Antibody substitutions against a DOMON-like domain-containing protein

The starting design is an antibody Fv that sits on a loop-rich face of a DOMON-like domain-containing protein. Every structure and binding effect here is inferred by computation, not observed in an experiment.

Target sequence: MASYELSAFDRFHAVSVVGAIEQQAPHTLNVGFWIRDPNQLIVWPQEVAAHPRQDFLWEETCFEIFVGVHDEDYYREINLSPSQAWQSYQFEEYRYPESMPPLAAYDIELNHLKRTHYGLNVSLDLGQFMQQHRLKWANLYLGLTAVLKTKEGMQYYAMQHSGKSADFHNKRDWLHQF

Starting design: VH: DVQLQESGPSLVKPSQTLSLTCSVTGDSVTSHTWSWIRKFPGNRLEYMGYVSLKGKAKYNPSLKSRISITRDTSKNQYYLDLNSVTTEDTATYYCANLYRDYWGQGTLVTVSA VL: DIVLTQSPATLSVTPGNSVSLSCRASQSVYNYLHWYQQKSHESPRLLIKFASTRVSGIPSRFSGSGSGTDFTLSINSVETEDFGMYFCQQMASFPPTFGGGTKLEIK

Predicted starting complex, target first:
Amino acid sequence: MASYELSAFDRFHAVSVVGAIEQQAPHTLNVGFWIRDPNQLIVWPQEVAAHPRQDFLWEETCFEIFVGVHDEDYYREINLSPSQAWQSYQFEEYRYPESMPPLAAYDIELNHLKRTHYGLNVSLDLGQFMQQHRLKWANLYLGLTAVLKTKEGMQYYAMQHSGKSADFHNKRDWLHQF
Amino acid sequence: DVQLQESGPSLVKPSQTLSLTCSVTGDSVTSHTWSWIRKFPGNRLEYMGYVSLKGKAKYNPSLKSRISITRDTSKNQYYLDLNSVTTEDTATYYCANLYRDYWGQGTLVTVSA
Amino acid sequence: DIVLTQSPATLSVTPGNSVSLSCRASQSVYNYLHWYQQKSHESPRLLIKFASTRVSGIPSRFSGSGSGTDFTLSINSVETEDFGMYFCQQMASFPPTFGGGTKLEIK
Repeated sequence: MASYELSAFDRFHAVSVVGAIEQQAPHTLNVGFWIRDPNQLIVWPQEVAAHPRQDFLWEETCFEIFVGVHDEDYYREINLSPSQAWQSYQFEEYRYPESMPPLAAYDIELNHLKRTHYGLNVSLDLGQFMQQHRLKWANLYLGLTAVLKTKEGMQYYAMQHSGKSADFHNKRDWLHQF
Repeated sequence: DVQLQESGPSLVKPSQTLSLTCSVTGDSVTSHTWSWIRKFPGNRLEYMGYVSLKGKAKYNPSLKSRISITRDTSKNQYYLDLNSVTTEDTATYYCANLYRDYWGQGTLVTVSA
Repeated sequence: DIVLTQSPATLSVTPGNSVSLSCRASQSVYNYLHWYQQKSHESPRLLIKFASTRVSGIPSRFSGSGSGTDFTLSINSVETEDFGMYFCQQMASFPPTFGGGTKLEIK
């Protein structure tokens, strides 16, 4: 298990976010997001029944996982809402295709998604994705991000912000190696 | 706001390289993925390939090693080079972004001896 | 490559009548199927995106339906300005591909 403190792109320090990553054989990815928000600044979306796939989750508080492949351009983005909605998107390379909403990916499945008192826990099945592309864990790397809707505006958290603007699709910022 | 305009020769001889320029105005060539699409006589459309936001290119496998798509950020242009043309490459060529529905006017290129 | 088969190849219609154009994909494209109109001497124009979402500014007489492999573009009460070529196009898999087109012409 590895932990990463996520940082806001802006100089915003009122909320701290930690993401924890655990692989579980053969193809299960477990991620926990832990939030400290002592001034209750985060606006949380309303819970929905079941775990529907929904687009545009980043317009509210949303946690995101990027699954990159070493030496390849393609990747997956998984969006996770505290509302229990989620979506997975496929990209052939940096923000391509430009579709809005992006193209959904059906080779990543949700095992469970749980809103906790302190944040969010998710378990993802990467089996179809990894088998279809003949991937092992060592071929993958991971980025963790969050869009936090706060009473003071939107804040964009990531493991790292290496660009001039908040850009969650910047692969240099996806720091977790398996 | 965004306008695309193709330029280049209207006649190319077989075995030569077809070279076209797309001039982009109203947006930066680095802000989107930019494509080349051609329409053959008989109304068949073929997607040829793109150059990405990062300047990488991807091509329709049907064109394989004959095609090159590049860009020049200082001129705000991107280019098509199609090598070893035959009469079957006669078509109207469009520069485009399919996701934003941006199209140039199209330019007819005839490949004839 | 995903093959899109459009039918019919030509539709002759009297203005005021309604028509339906068919597009069939060789494998599922989910809802990543788009419809274009191309009039003589013009560039293609997007009408419908994601199978059924009408693009802003497109008249309400145009509608799209279907998912997976079978798609339909409907034009209710065809107007004289609607004559031209219609293409379906998929973006579910690279390369994007187009159907062979349906020519809509005056009867």

Numbering runs sequentially along each chain. The heavy chain covers the target's stretch from E92 to S99, pairing polar groups with its glutamates and packing against its tyrosines, Y94 and Y96. Light-chain aromatic rings lie mainly along target M100 to Y106. Each round alters the template, the best design so far, and is compared with it.

Problem: Does heavy-chain S52N disrupt the binder's predicted association with the target?

Solution: Yes, severely. The serine hydrogen bonds to target E93, whereas the variant has no reliable docked structure. Asparagine can donate hydrogen bonds too, so the reason is unclear; its geometry may suit this site poorly. The template stays.

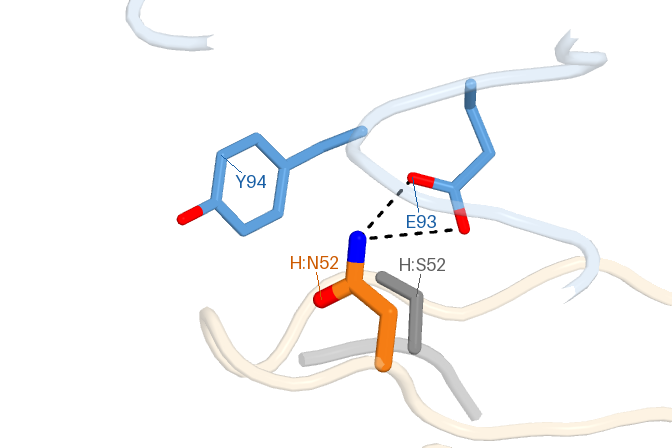
Heavy-chain S52N beside target E93 and Y94, with the old side chain gray, the new one orange and the target's residues blue. In every panel, a dashed line is a polar contact in that particular model; the text goes by what most predictions agree on, which may be fewer bonds.

Problem: Is predicted binding diminished in the variant with heavy-chain Y50R, Y99M and R100L?

Solution: Yes, greatly, and no dependable complex emerges. Heavy-chain Y50 packs against and hydrogen bonds to target E93, and also meets target Y96. Heavy-chain Y99 lies along target Y96 to S99, while heavy-chain R100 only grazes target E98. Losing two broad rings is a plausible cause, and the substitutions are dropped.

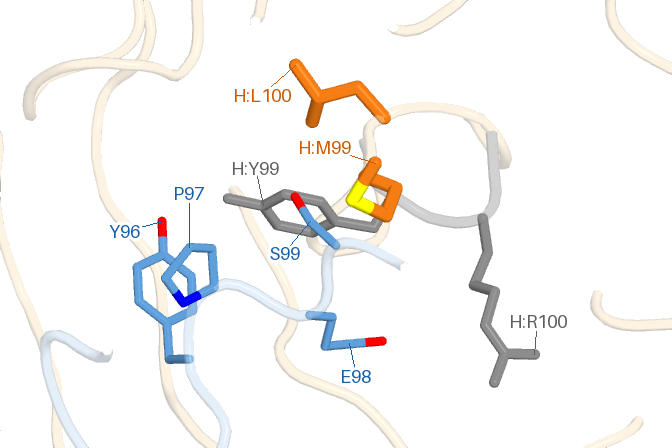
Heavy-chain Y99M and R100L, overlaid on the template's pose near target Y96 to S99.

Problem: What is the predicted impact of heavy-chain K58Y and R100Y with light-chain Y30L and Y32F?

Solution: Binding strength falls sharply, leaving the placement uncertain. Tyrosine cannot reproduce the salt bridge from heavy-chain K58 to target E92. Phenylalanine lacks the hydroxyl that light-chain Y32 offers the backbone of target A104, and leucine removes the ring resting on target Y106. Any of these could matter; none is kept.

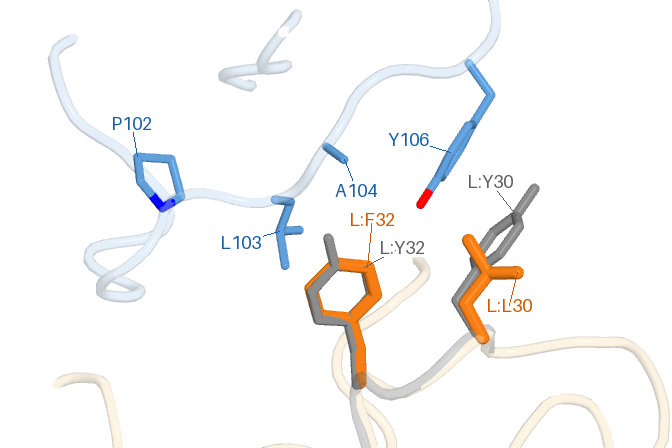
Light-chain Y32F and Y30L, overlaid on the template's pose near target P102, L103, A104 and Y106.

Problem: Do heavy-chain L53T and N97H with light-chain M91Y disrupt the modelled association?

Solution: Yes, badly, and the template stands. Originally, heavy-chain L53 packs against target Y94, heavy-chain N97 hydrogen bonds to target E98, and light-chain M91 brushes target L103. Threonine offers less nonpolar surface and the new rings may crowd their sites, but there is no trustworthy structure to check.

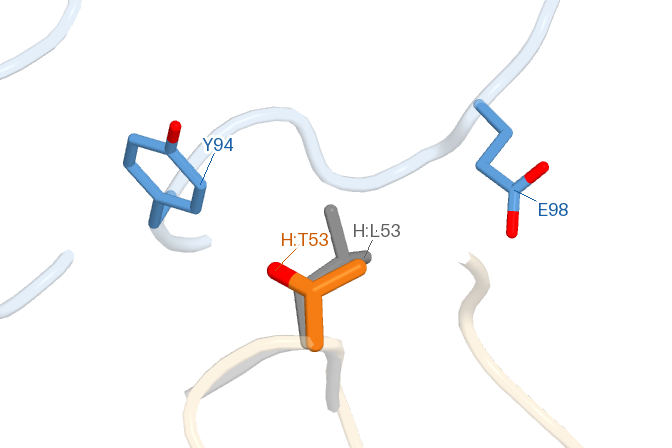
Heavy-chain L53T, overlaid on the template's pose near target Y94 and E98.

Problem: Is predicted binding diminished by heavy-chain L53Y, K54R and Y99F?

Solution: Yes, it is diminished. Heavy-chain Y53 extends its packing from target Y94 to R95 and E98, hydrogen bonding to the latter, and heavy-chain R54 still meets target Y94. Phenylalanine keeps the tyrosine's packing but loses its hydrogen bond to target Y96. These contacts do not single out a cause, and the template remains.

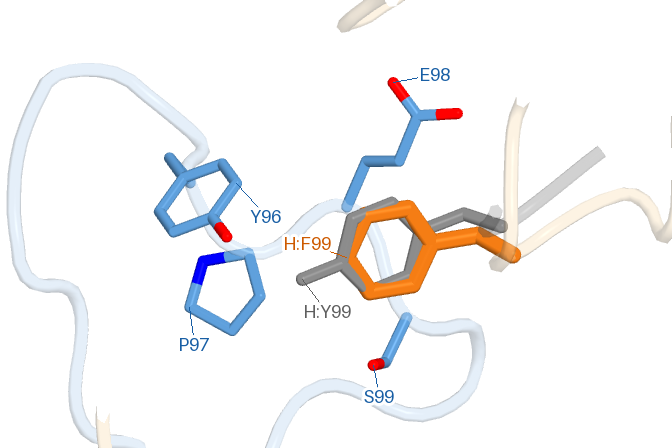
Heavy-chain Y99F beside target Y96 to S99.

Problem: How do heavy-chain Y50W and Y99L with light-chain A92E affect predicted binding strength?

Solution: It decreases greatly, with no convincing arrangement on the target. Tryptophan replaces the hydroxyl that meets target E93, and leucine removes the flat ring along target Y96 to S99. Glutamate puts a charge where alanine skims nonpolar target L103. Each is a possible liability, and all are discarded.

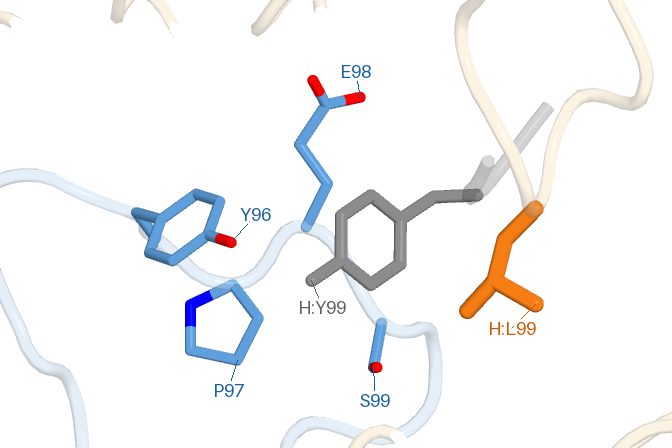
Heavy-chain Y99L, overlaid on the template's pose near target Y96 to S99.

Problem: Does light-chain Y32P disrupt the predicted association?

Solution: Yes, association is weakened. Proline still packs against target L103, but the hydrogen bond to the backbone of target A104 disappears. This suggests that the tyrosine's reach and hydroxyl are useful, although proline may also distort the binder's loop. Tyrosine stays.

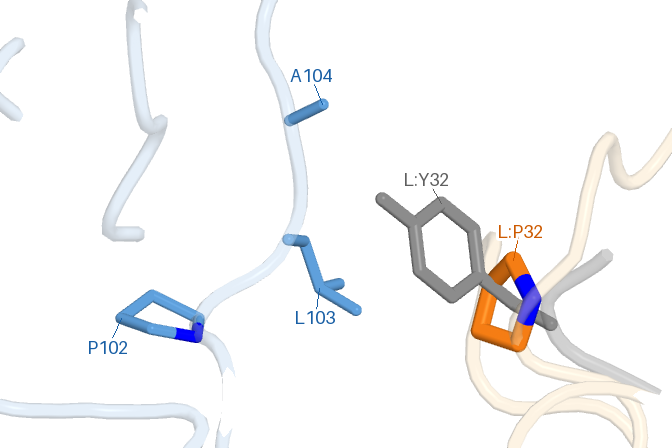
Light-chain Y32P beside target P102, L103 and A104.

Problem: Is predicted binding diminished by heavy-chain S52Y and L53V with light-chain Y30R?

Solution: Yes, so the template holds. Heavy-chain Y52 trades serine's bond to target E93 for packing along target E93 to Y96 and backbone hydrogen bonds to target Y94 and R95. The new valine and arginine keep their predecessors' partners. Heavy-chain T33 gains a hydrogen bond to target E98, but heavy-chain N97 loses one, and heavy-chain H32 and Y50 lose packing. The large ring may gain contacts at its neighbours' expense.

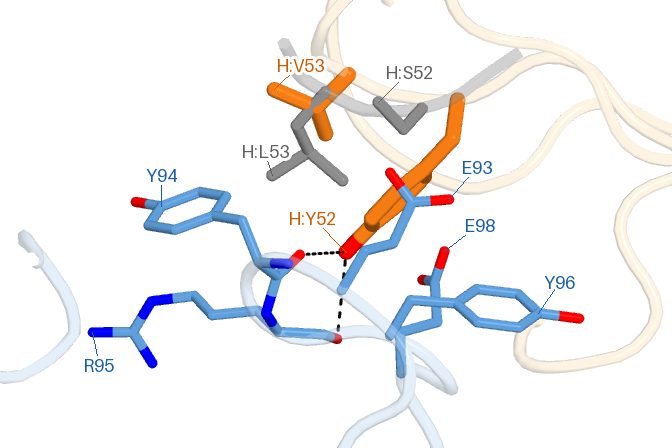
Heavy-chain S52Y and L53V beside target E93 to Y96 and E98.

Problem: What is the predicted impact of heavy-chain L53I and K58R with light-chain A92G?

Solution: Binding strength is about the same. Isoleucine packs against target Y94 as leucine does, arginine preserves the salt bridge to target E92, and glycine, like alanine, scarcely reaches target L103. Similar chemistry appears to do the same work, and the template is retained.

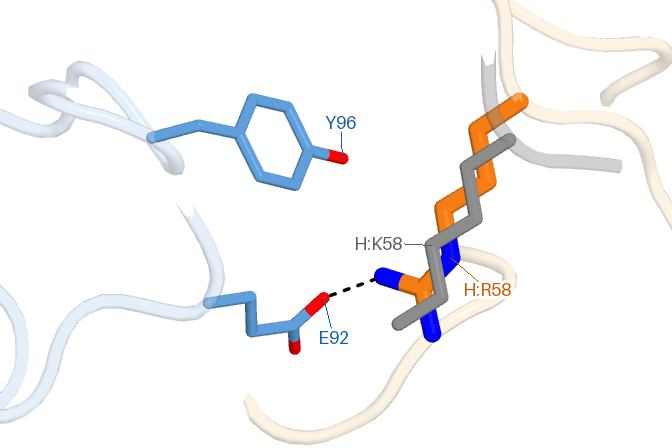
Heavy-chain K58R beside target E92 and Y96.

Problem: Do heavy-chain T33N, S52N and Y99N disrupt the modelled association?

Solution: Yes, severely, and the variant finds no clear docking position. The threonine and tyrosine both pack against target Y96, a role that polar asparagine probably fills poorly. S52N is already unfavorable alone, so the other two cannot be judged separately. None carries forward.

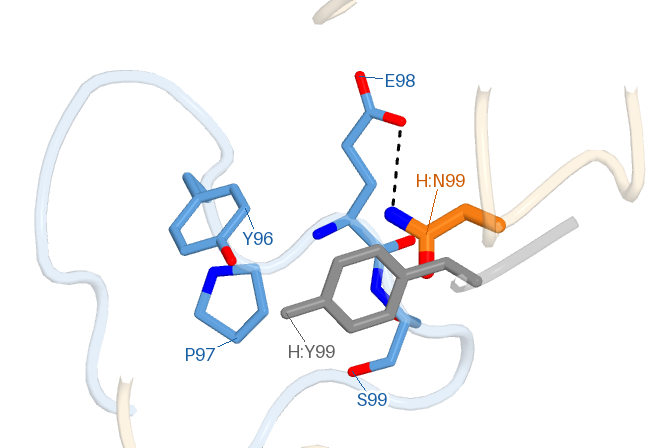
Heavy-chain Y99N beside target Y96 to S99.

Problem: Is predicted binding diminished by heavy-chain L53I, K58R and Y99W with light-chain A92G?

Solution: No, it is essentially undiminished, and the template stays. This is the ninth round's variant plus tryptophan, which packs along target Y96 to S99 without tyrosine's hydrogen bond. Light-chain F94 gains packing on target Y96, while heavy-chain S52 loses its bond to target E93. Both bonds seem dispensable in this setting.

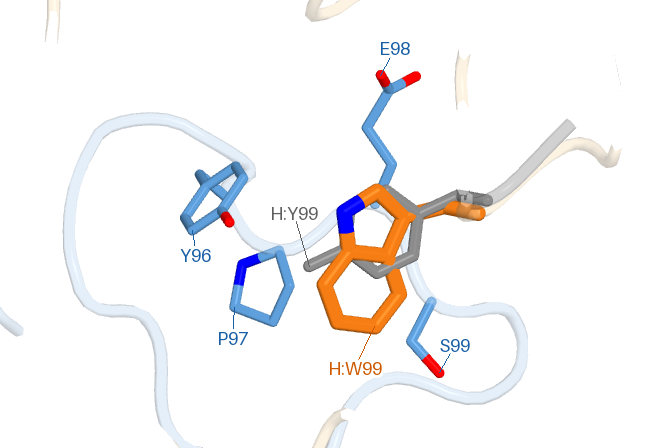
Heavy-chain Y99W beside target Y96 to S99.

Problem: How do heavy-chain L53W and Y99N with light-chain F50W and F94N affect predicted binding strength?

Solution: It drops steeply, without a credible complex. The asparagines remove rings that meet target Y96 to S99 and target E92. The tryptophans add bulk against target Y94 and target M100 and P101. Lost packing or crowding could be responsible, and the set is discarded.

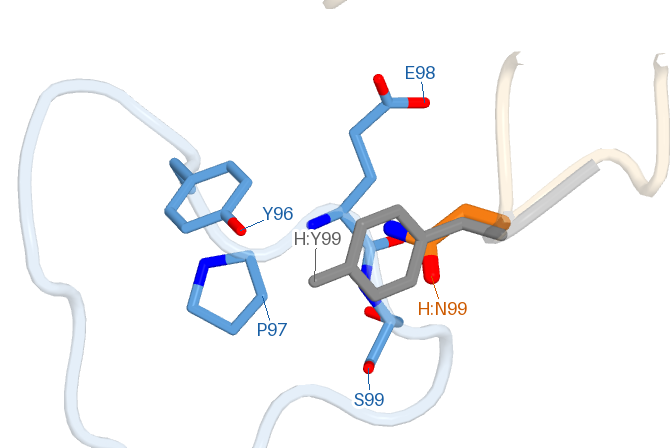
Heavy-chain Y99N, overlaid on the template's pose near target Y96 to S99.

Problem: Do heavy-chain Y50F and R100D with light-chain A92V disrupt the predicted association?

Solution: Yes, greatly; the docking is unresolved and the template stands. Phenylalanine cannot hydrogen bond to target E93, aspartate may repel nearby target E98, and valine adds bulk near target L103. Their separate effects are unknown.

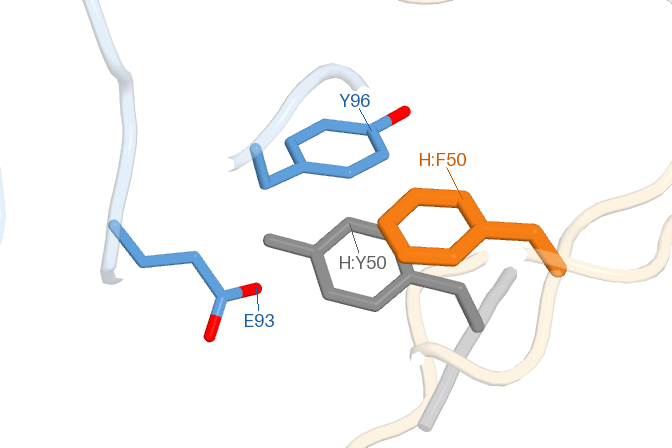
Heavy-chain Y50F beside target E93 and Y96.

Problem: Is predicted binding diminished by heavy-chain L53I, K54R and K58R with light-chain Y30H?

Solution: No; it is enhanced, and all four enter the template. Heavy-chain I53 and R54 keep the packing on target Y94, with R54 adding a hydrogen bond to target N170. Heavy-chain R58 adds packing to its salt bridge with target E92, and histidine keeps a ring against target Y106. Heavy-chain T33 gains a bond to target E98 and heavy-chain K56 packs against target D73, while heavy-chain Y50 releases target E93. Arginine's broad charged tip may help, but no substitution is isolated.

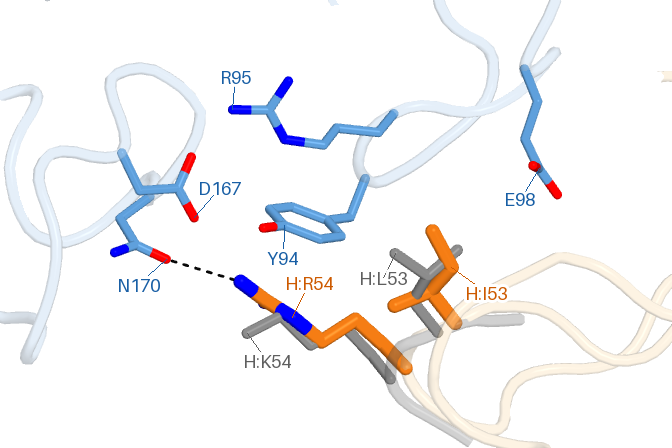
Heavy-chain K54R and L53I beside target Y94, R95, E98, D167 and N170.

Problem: What is the predicted impact of light-chain M91I?

Solution: Binding strength increases, and isoleucine is carried forward. Methionine grazes target L103, and isoleucine only lightly meets that residue and target S99. Elsewhere, heavy-chain Y50 regains target E93 and light-chain F94 packs against target Y96, while heavy-chain S52 loses its hydrogen bond and heavy-chain K56 its packing. The branched side chain probably acts indirectly, by repositioning its neighbours.

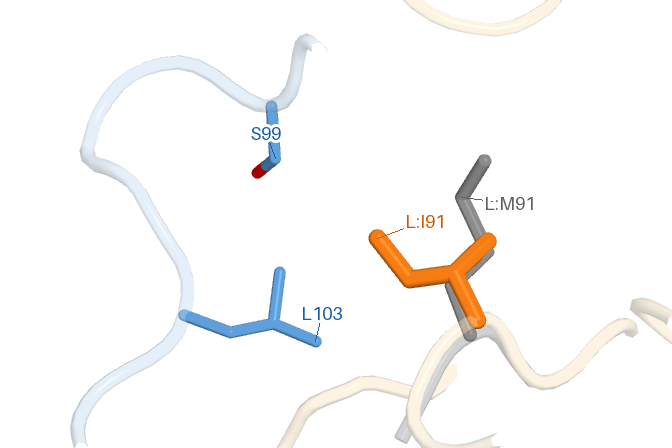
Light-chain M91I beside target S99 and L103.

Problem: Do heavy-chain Y99W and D101N with light-chain P96L disrupt the predicted association?

Solution: No, association is promoted, and all three are kept. Tryptophan again preserves the packing but not the hydrogen bond. Heavy-chain position 101 has no stable target contact before or after, though removing its negative charge may suit this acidic surface. Leucine newly brushes target Y96, and light-chain F94 gains a backbone hydrogen bond to target E92. Y99W makes little difference in the eleventh round, so the gain may depend on its companions.

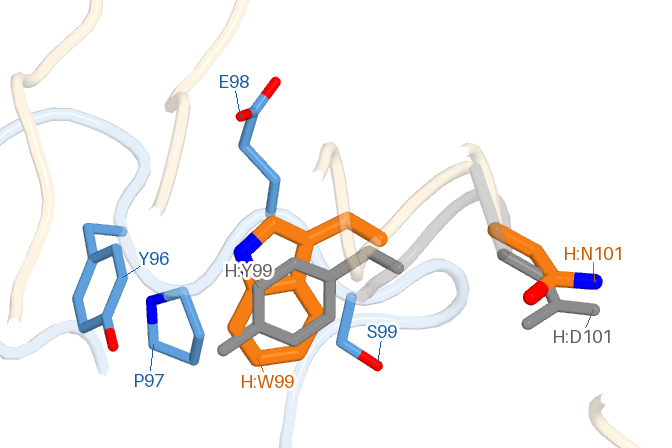
Heavy-chain Y99W and D101N beside target Y96 to S99.

This template is the best design overall, with a confidently modelled interface and far stronger predicted binding than the start. It carries heavy-chain L53I, K54R, K58R, Y99W and D101N, and light-chain Y30H, M91I and P96L.

Final design: VH: DVQLQESGPSLVKPSQTLSLTCSVTGDSVTSHTWSWIRKFPGNRLEYMGYVSIRGKARYNPSLKSRISITRDTSKNQYYLDLNSVTTEDTATYYCANLWRNYWGQGTLVTVSA VL: DIVLTQSPATLSVTPGNSVSLSCRASQSVHNYLHWYQQKSHESPRLLIKFASTRVSGIPSRFSGSGSGTDFTLSINSVETEDFGMYFCQQIASFPLTFGGGTKLEIK

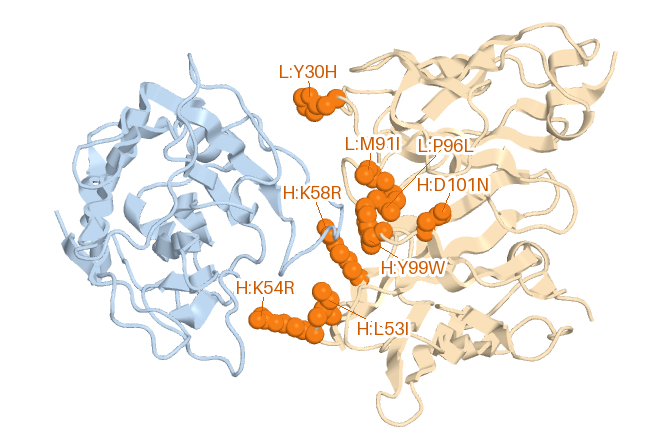
The whole final complex, with the target pale blue, the binder pale orange and side chains that differ from the start as orange spheres.

The predictions favor aromatic packing on the target's loop, with polar partners for its glutamates. On the heavy chain, that means tryptophan or tyrosine at 99 along target Y96 to S99, tyrosine at 50 against target E93 and Y96, and a positive charge at 58 for target E92. Heavy-chain H32 and T33 hydrogen bond to target E98, while I53 and R54 cover target Y94.

On the light chain, they favor Y32 for target L103 and A104, isoleucine at 91, and rings at 30, 50 and 94 against target Y106, M100 with P101, and Y96, respectively.

They disfavor heavy-chain S52N and light-chain Y32P, each tested alone. On evidence from combinations only, they also discourage replacing heavy-chain Y50 or R100, putting a nonaromatic residue at heavy-chain 99, or adding bulky rings at heavy-chain 52 and 53.